A face built largely from β-strands poses an awkward chemical problem: a binder must cover its nonpolar side chains while satisfying the polar groups scattered among them. The site studied here, on an HPr family phosphocarrier protein from Vibrio, mixed leucine, isoleucine and valine with charged residues and exposed backbone. The binder was a 116-residue nanobody, numbered sequentially along its chain, as was the target. All structures and binding effects were computed, and none was measured.

Target sequence: MMHEFQVTFLVNDVNARAHVAQPLSRVARKFKSTLHIINITRNRSAELTKSLAVLQVGLQEGDLCQITAIGIDAELACFVIKDMLSAHYTVVGSKINYEFSSLLAERL

Starting nanobody: EVQLVESGGGLVQAGGSLGLSCSASGLTFSDYYMGWYRQAPGKQREFVARIKPDGSTYYADTVKGRFTISRDNAKNTVYLQMNSLKPEDTAVYYCSSVNSYGIFYWGQGTLVTVSS

A model of the two together, with the target as the first chain:
Amino acid sequence: MMHEFQVTFLVNDVNARAHVAQPLSRVARKFKSTLHIINITRNRSAELTKSLAVLQVGLQEGDLCQITAIGIDAELACFVIKDMLSAHYTVVGSKINYEFSSLLAERL
Amino acid sequence: EVQLVESGGGLVQAGGSLGLSCSASGLTFSDYYMGWYRQAPGKQREFVARIKPDGSTYYADTVKGRFTISRDNAKNTVYLQMNSLKPEDTAVYYCSSVNSYGIFYWGQGTLVTVSS
């Protein structure tokens, strides 16, 4: 039961990158999911748990970026990260790619 | 399948003007953030301009006041009007799209050369 989640955002305010990188890394360590940040514009990526590497992804004005989460708690990670990003950046969208899971249906 | 096709690139003298267009097919155009990026030889691709589904625009500081992005949703086309061109604007210009699910596409690019 593995979910893939992605949040796509635009870097509108380069001054907020330092305020976002460290908090995102702290939050990423609390989840079991594997989390990456991808700068699509510059073709660079980093593990979200590595705050210095996140800064080196190059969050520059207008960059198109994604955060991906893969794992059992990817949906919860998605919710938290999307909320944090919305404070500083323009969240364009988010997507969840499921494997089909019967676990939720059994609880209902 | 989504295709983005740029056109309008060419050779222009410094101080001149050039209009680029990007035709999009295979997508619901009105839902997309459309944009322009550029890549000069030996440099990383950089942001130029973006237009959101609601029509609001955003520009890189290096092009503000000289470039204008617009869209025609009926024609599935996004435009970049470039005025007061400088040699530093020489690059391959790429059309981009991204939707509310985070799915993105790039065009193949159109070359703009600004001679002094």

Each design was made from, and compared with, the best so far, called the incumbent. All mutations were in the binder.

## Design 1: Y33E/Y58R

In CDR1, Tyr33 rested against target Leu10 and Val92; in CDR2, Tyr58 hydrogen-bonded to target Glu61 and the Asn12 backbone. The Y33E/Y58R mutations compromised predicted affinity, and the starting nanobody remained the incumbent. No reliable pose emerged. A carboxylate probably suited the nonpolar patch poorly, although the two changes could not be separated.

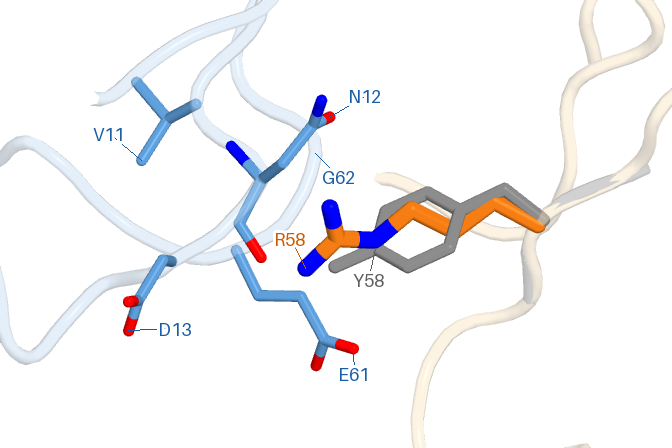
Y58R laid onto the earlier pose near target Asn12 and Glu61, with the old side chain gray, the new one orange and target residues blue. Throughout, dashed lines are the polar contacts of just the one model drawn; the discussion ignores those that don't recur across predictions.

## Design 2: I103D

Ile103 in CDR3 only grazed target Lys95. The computed verdict on I103D was improved binding, and it became the incumbent. The aspartate also made only slight contact, while binder Val98 lost touch with target Val92. A negative charge near the lysine plausibly explained the gain.

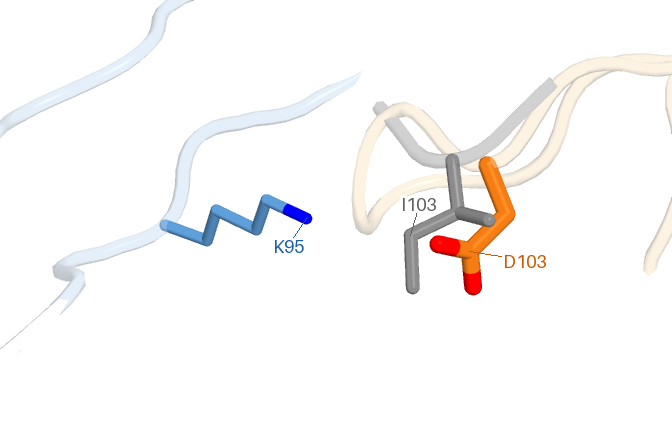
I103D with target Lys95.

## Design 3: R50K

Arg50 in CDR2 lay against target Leu10 and hydrogen-bonded to the backbone of target Gly62. The R50K variant was predicted to lose much of its affinity and was discarded. It could not be placed with confidence. Since charge was conserved, the reach and hydrogen-bonding geometry of the guanidinium group probably mattered.

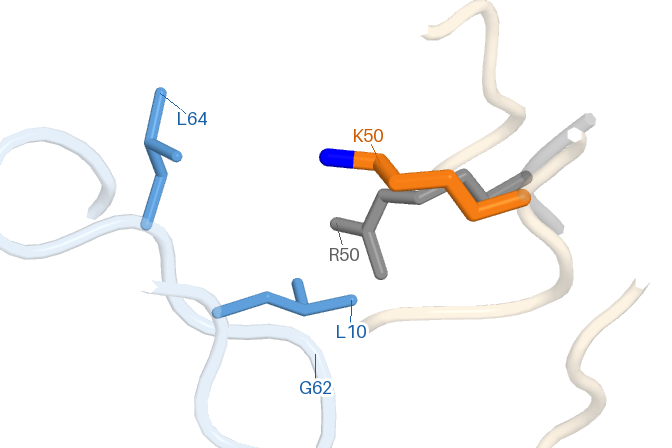
R50K with target Leu10, Gly62 and Leu64.

## Design 4: V98Y

Val98 in CDR3 contacted target Leu64. When V98Y was assessed, its modelled binding was far weaker than the incumbent's, and it was dropped. With no dependable pose, crowding by the much larger ring was only a likely explanation.

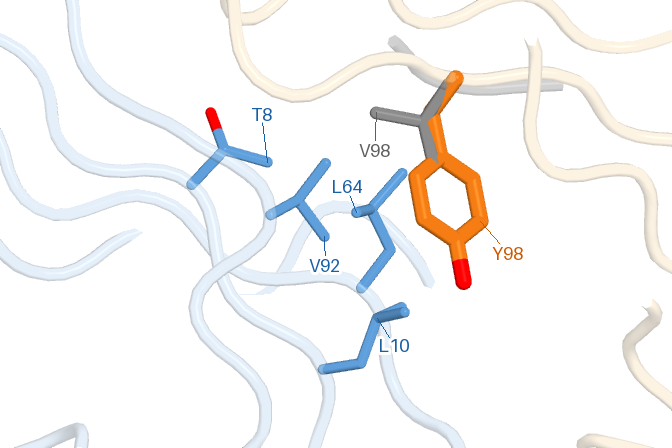
V98Y laid onto the earlier pose, with target Thr8, Leu10, Leu64 and Val92.

## Design 5: S100R/F104Y

In CDR3, Ser100 formed a main-chain hydrogen bond with the backbone of target Ser94, and Phe104 covered target Ile40 and Leu64. Predicted binding strength for S100R/F104Y seemed level with the incumbent, which was retained. These contacts all survived, presumably because the bond needed no particular side chain and tyrosine preserved the ring.

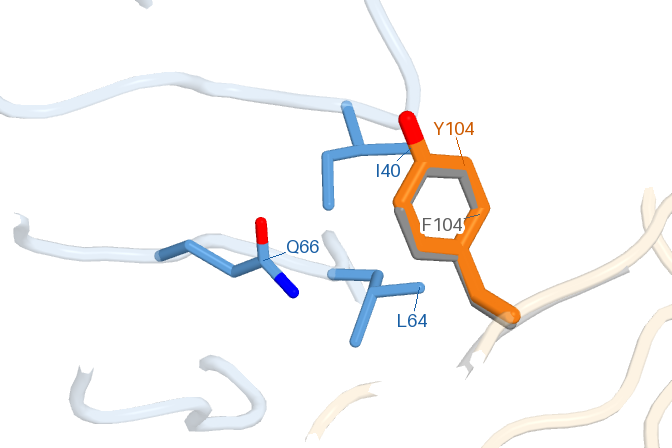
F104Y with target Ile40, Leu64 and Gln66.

## Design 6: Y101D

Tyr101 in CDR3 brushed target Gln6 and Lys95. The Y101D mutation boosted predicted affinity and was carried forward. Aspartate touched the same residues just as lightly, so the contacts did not explain the gain; longer-range attraction to Lys95 may have contributed.

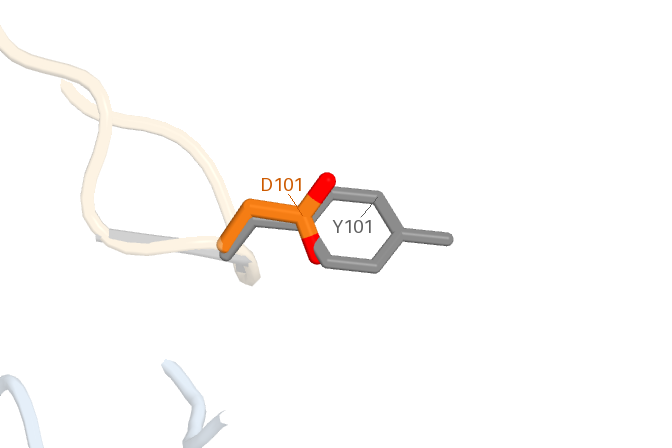
Y101D, with no target residue close enough to be drawn.

## Design 7: Y33T/Y58H/S100G

Binder Tyr33 covered target Leu10 and Val92, Tyr58 bonded to target Asn12 and Glu61, and Ser100 paired with the target Ser94 backbone. For Y33T/Y58H/S100G, the computed verdict was much worsened binding, and the incumbent stood. No trustworthy pose was obtained. Losing the ring at position 33 was a plausible cause, but it was not isolated.

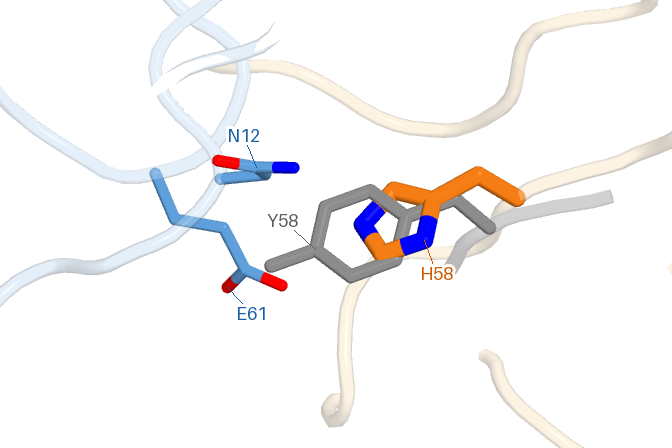
Y58H with target Asn12 and Glu61.

## Design 8: S100E

Binder Ser100 held the target through its backbone bond to Ser94. The S100E variant was expected to lose affinity and was not adopted. The bond persisted, leaving the decline in this background unexplained by the contacts.

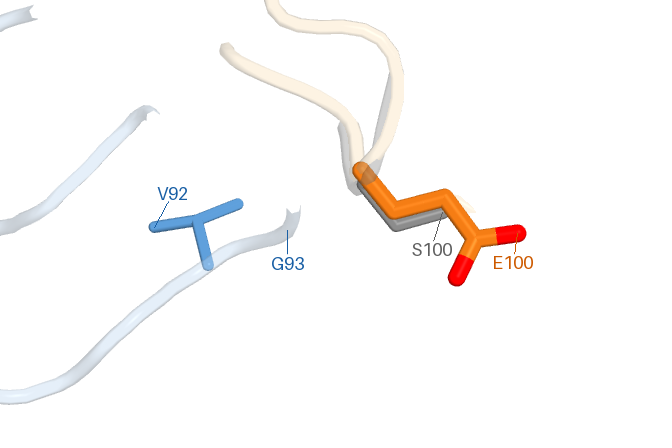
S100E with target Val92 and Gly93.

## Design 9: Y33L

The ring of binder Tyr33 spanned target Leu10 and Val92. On assessment, Y33L showed weaker modelled binding than the incumbent and was set aside. Leucine scarcely reached Leu10 and missed Val92. In the framework, Tyr37 lost its packing against target Gly62, while Trp106 gained contact with target Ile40. Hydrophobicity alone apparently could not replace a broad ring.

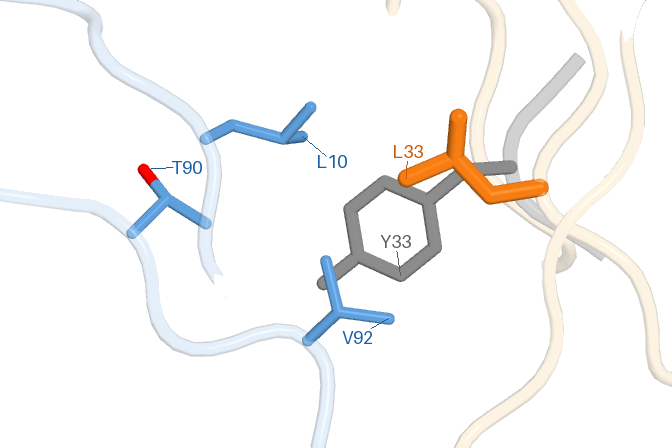
Y33L with target Leu10, Thr90 and Val92.

## Design 10: F104P

Binder Phe104 lay over target Ile40 and Leu64. Predicted binding strength for F104P seemed lower, so the incumbent was kept. Proline retained only Ile40. New contacts appeared elsewhere, including a bond from the binder Gly102 backbone to target Thr8, but framework Gln44 and Arg45 lost their hydrogen bonds to target Arg42. The constrained proline backbone may have shifted how the nanobody sat.

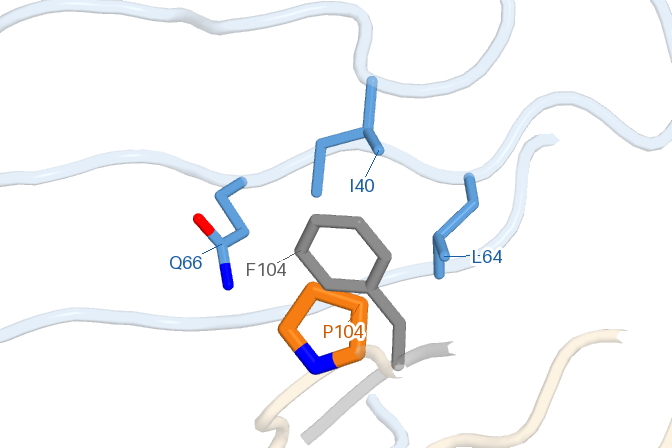
F104P with target Ile40, Leu64 and Gln66.

## Design 11: Y33F/S100G

Binder Tyr33 met target Leu10 and Val92, while Ser100 bonded to the target Ser94 backbone. The Y33F/S100G mutations reduced predicted affinity and were not kept. These contacts remained, and binder Val98 regained target Val92, so the contacts offered no explanation. Either the missing hydroxyl at position 33 or the flexibility of glycine could have been responsible.

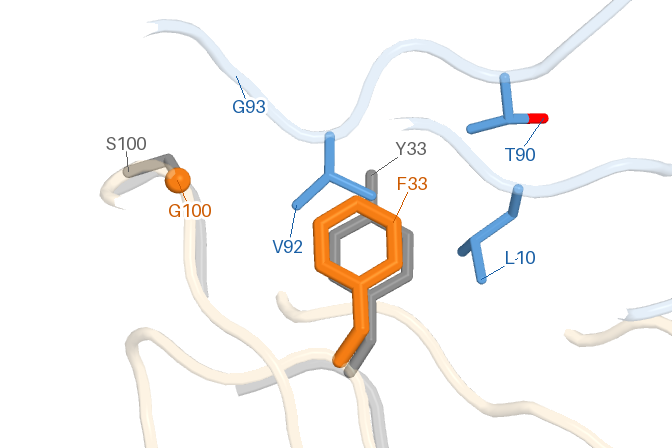
Y33F/S100G with target Leu10, Thr90, Val92 and Gly93.

## Design 12: N99V/D101W

In CDR3, Asn99 made marginal contact with target Val92, as did Asp101 with target Gln6 and Lys95. The computed verdict on N99V/D101W was sharply worsened binding, leaving the incumbent in place. Valine remained peripheral, and tryptophan merely skimmed target Gly93, Ser94 and Lys95. Neighboring CDR3 residues gained contacts, although binder Tyr37 lost its packing against target Gly62. Removing the charge near Lys95 may have contributed, but a cost from N99V could not be excluded.

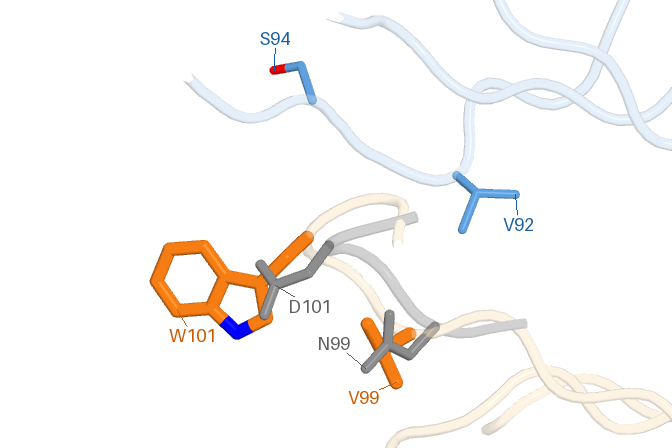
N99V/D101W with target Val92 and Ser94.

## Design 13: Y33Q

Binder Tyr33 shielded target Leu10 and Val92. The Y33Q variant was predicted to suffer a large loss of affinity and was discarded. Its placement was uncertain. A flexible, polar amide was probably a poor cover for these aliphatic side chains.

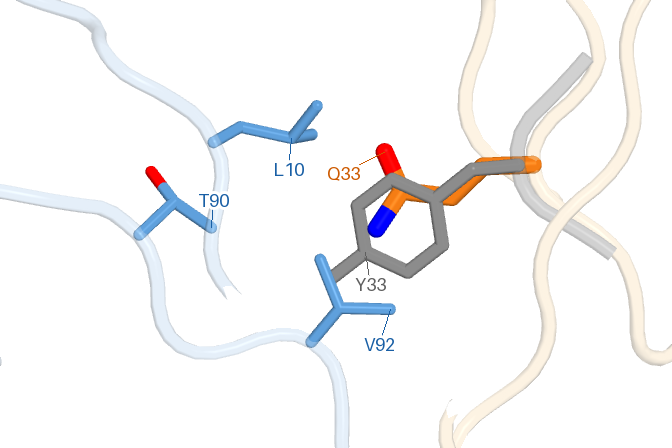
Y33Q with target Leu10, Thr90 and Val92.

## Design 14: F29I/F104N

Phe29 in CDR1 had no persistent contact with the target, whereas Phe104 touched target Ile40 and Leu64. Modelled binding of F29I/F104N proved stronger, making it the incumbent. Ile29 stayed out of the interface, Asn104 kept Leu64, and binder Trp106 took up Ile40; binder Tyr58 lost its packing against target Asn12. A smaller residue at position 104 may have let the loop settle differently, though an indirect effect of F29I was also possible.

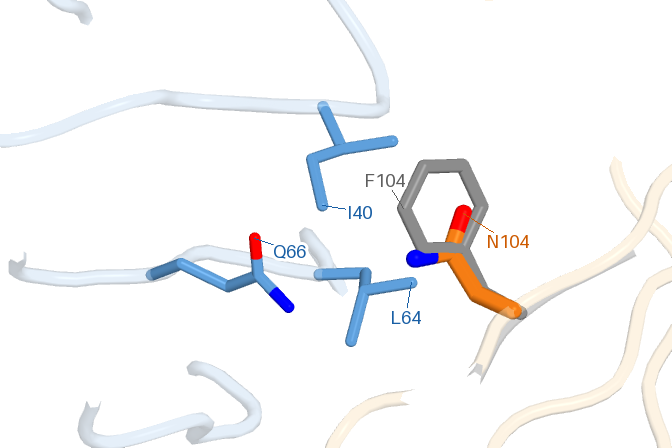
F104N with target Ile40, Leu64 and Gln66.

## Design 15: S100R/D101Y/D103P

In the incumbent, the backbones of Ser100 and Asp101 bonded to target Ser94 and Gln6, respectively, and Asp103 formed a salt bridge with target Lys95. Predicted binding strength for S100R/D101Y/D103P seemed far lower, and it was dropped. No convincing pose was found. Exchanging both acids while adding arginine probably disfavored approach to Lys95, and proline may also have distorted the loop.

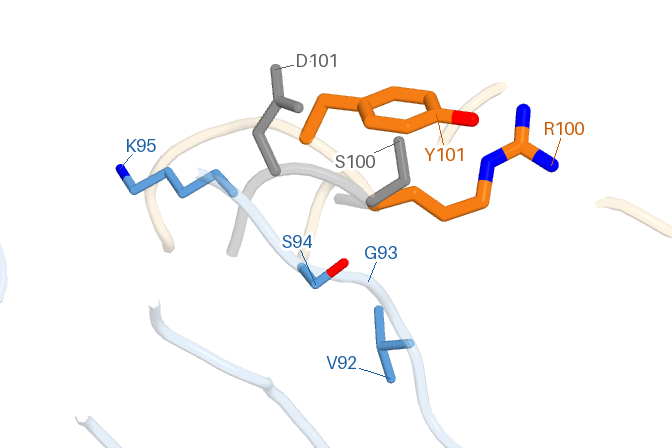
S100R/D101Y with target Val92, Gly93, Ser94 and Lys95.

## Design 16: G102D

The backbone of Gly102 in CDR3 hydrogen-bonded to target Gln66. The G102D mutation severely compromised predicted affinity and was not retained. Aspartate lost that bond and only grazed target Lys95, and new contacts with target Glu61, Thr90 and Val92 did not compensate. The loop probably needed the small size or conformational freedom of glycine.

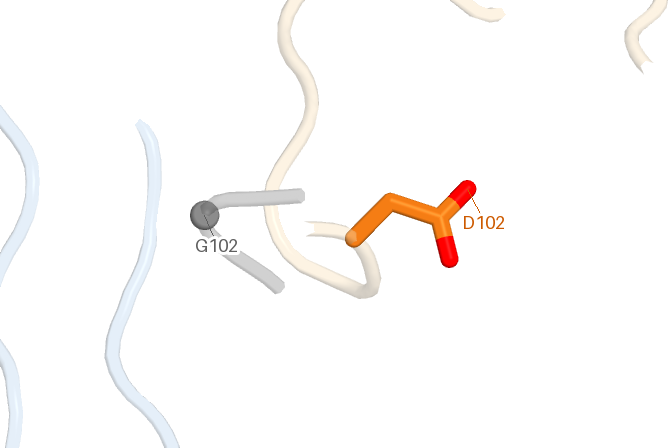
G102D, with the old binder laid onto the new pose and no target residue close enough to be drawn.

## Design 17: G102F

The same glycine, with its backbone bond to target Gln66, was replaced by phenylalanine. The computed verdict on G102F was greatly worsened binding, and the incumbent stood. No pose could be assigned reliably. That acidic and aromatic replacements both fared so poorly suggested little tolerance for a side chain here.

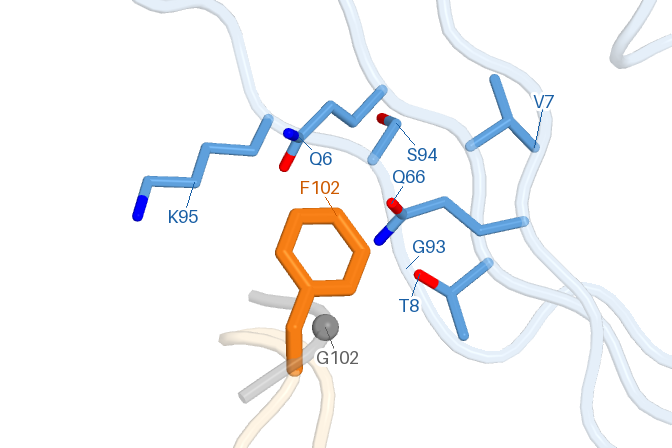
G102F with target Gln6, Thr8, Gln66 and Lys95.

## Design 18: Y58S/S100T

Binder Tyr58 hydrogen-bonded to target Glu61, and Ser100 to the target Ser94 backbone. The Y58S/S100T variant was expected to keep about the same affinity and did not displace the incumbent. Ser58 made no lasting contact, while Thr100 preserved the backbone bond. The binder Asp61 backbone gained a bond to target Glu61, and Asn104 reached target Ile40. Tyr58 thus appeared dispensable in this background.

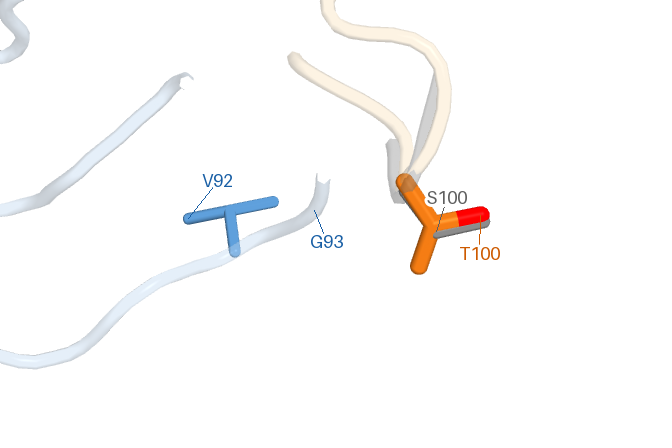
S100T with target Val92 and Gly93.

## Design 19: K52E/Y58K/S100E

Lys52 in CDR2 had no stable target contact, Tyr58 bonded to target Glu61, and Ser100 paired with the target Ser94 backbone. Modelled binding of K52E/Y58K/S100E was stronger than the incumbent's, and all three mutations were adopted. Glu52 lightly touched target Thr90, Lys58 made no regular contact, and Glu100 kept the backbone bond. Binder Tyr33 gained target Thr90, and Arg50 moved its hydrogen bond from target Gly62 to Asn12. Because S100E alone had been unfavorable in an earlier background, the CDR2 changes may have supplied the gain, but no variant isolated them.

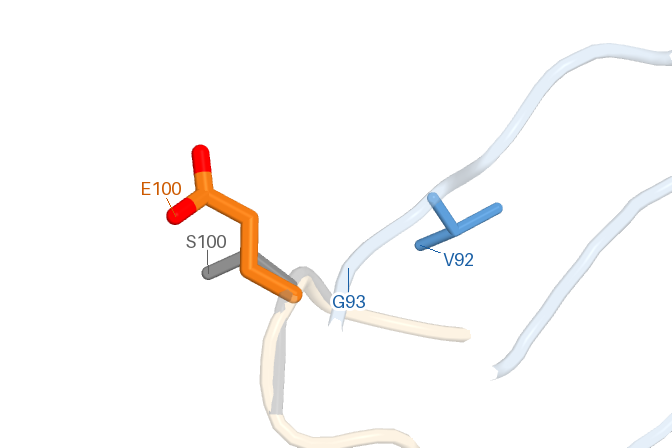
S100E with target Val92 and Gly93.

## What the predictions favored

Design 19 was the best overall, with a confidently modelled interface and far stronger predicted binding than the start. It carried F29I/K52E/Y58K/S100E/Y101D/I103D/F104N.

Final sequence: EVQLVESGGGLVQAGGSLGLSCSASGLTISDYYMGWYRQAPGKQREFVARIEPDGSTKYADTVKGRFTISRDNAKNTVYLQMNSLKPEDTAVYYCSSVNEDGDNYWGQGTLVTVSS

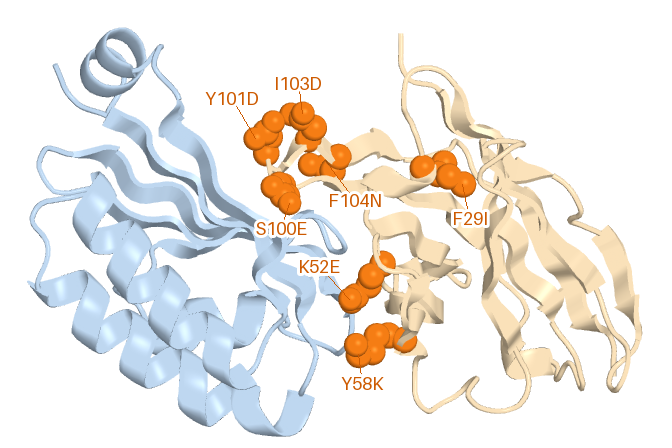
The final complex, with the target pale blue, the binder pale orange and side chains differing from the start as orange spheres.

At the nonpolar patch, the predictions favored binder Tyr33 over target Leu10, Thr90 and Val92, Arg50 against Leu10 with a hydrogen bond to a nearby polar group, and a compact Val98 against Leu64. Framework Tyr37, Gln44, Arg45, Phe47 and Trp106 engaged the target loops at Ile40 to Arg42 and at Glu61 and Gly62, although these binder positions were never varied.

In CDR3, they favored aspartates at positions 101 and 103 near target Lys95, and glycine at 102 for its backbone bond to target Gln66. Position 100 bonded to target Ser94 through the backbone and accepted several side chains, depending on context. Neither position 58 nor position 104 required an aromatic ring.

The changes to avoid, by these predictions, were nonaromatic residues at position 33, lysine at 50, a bulky ring at 98, a side chain at 102, proline at 104, and combinations that stripped negative charge from the loop facing target Lys95.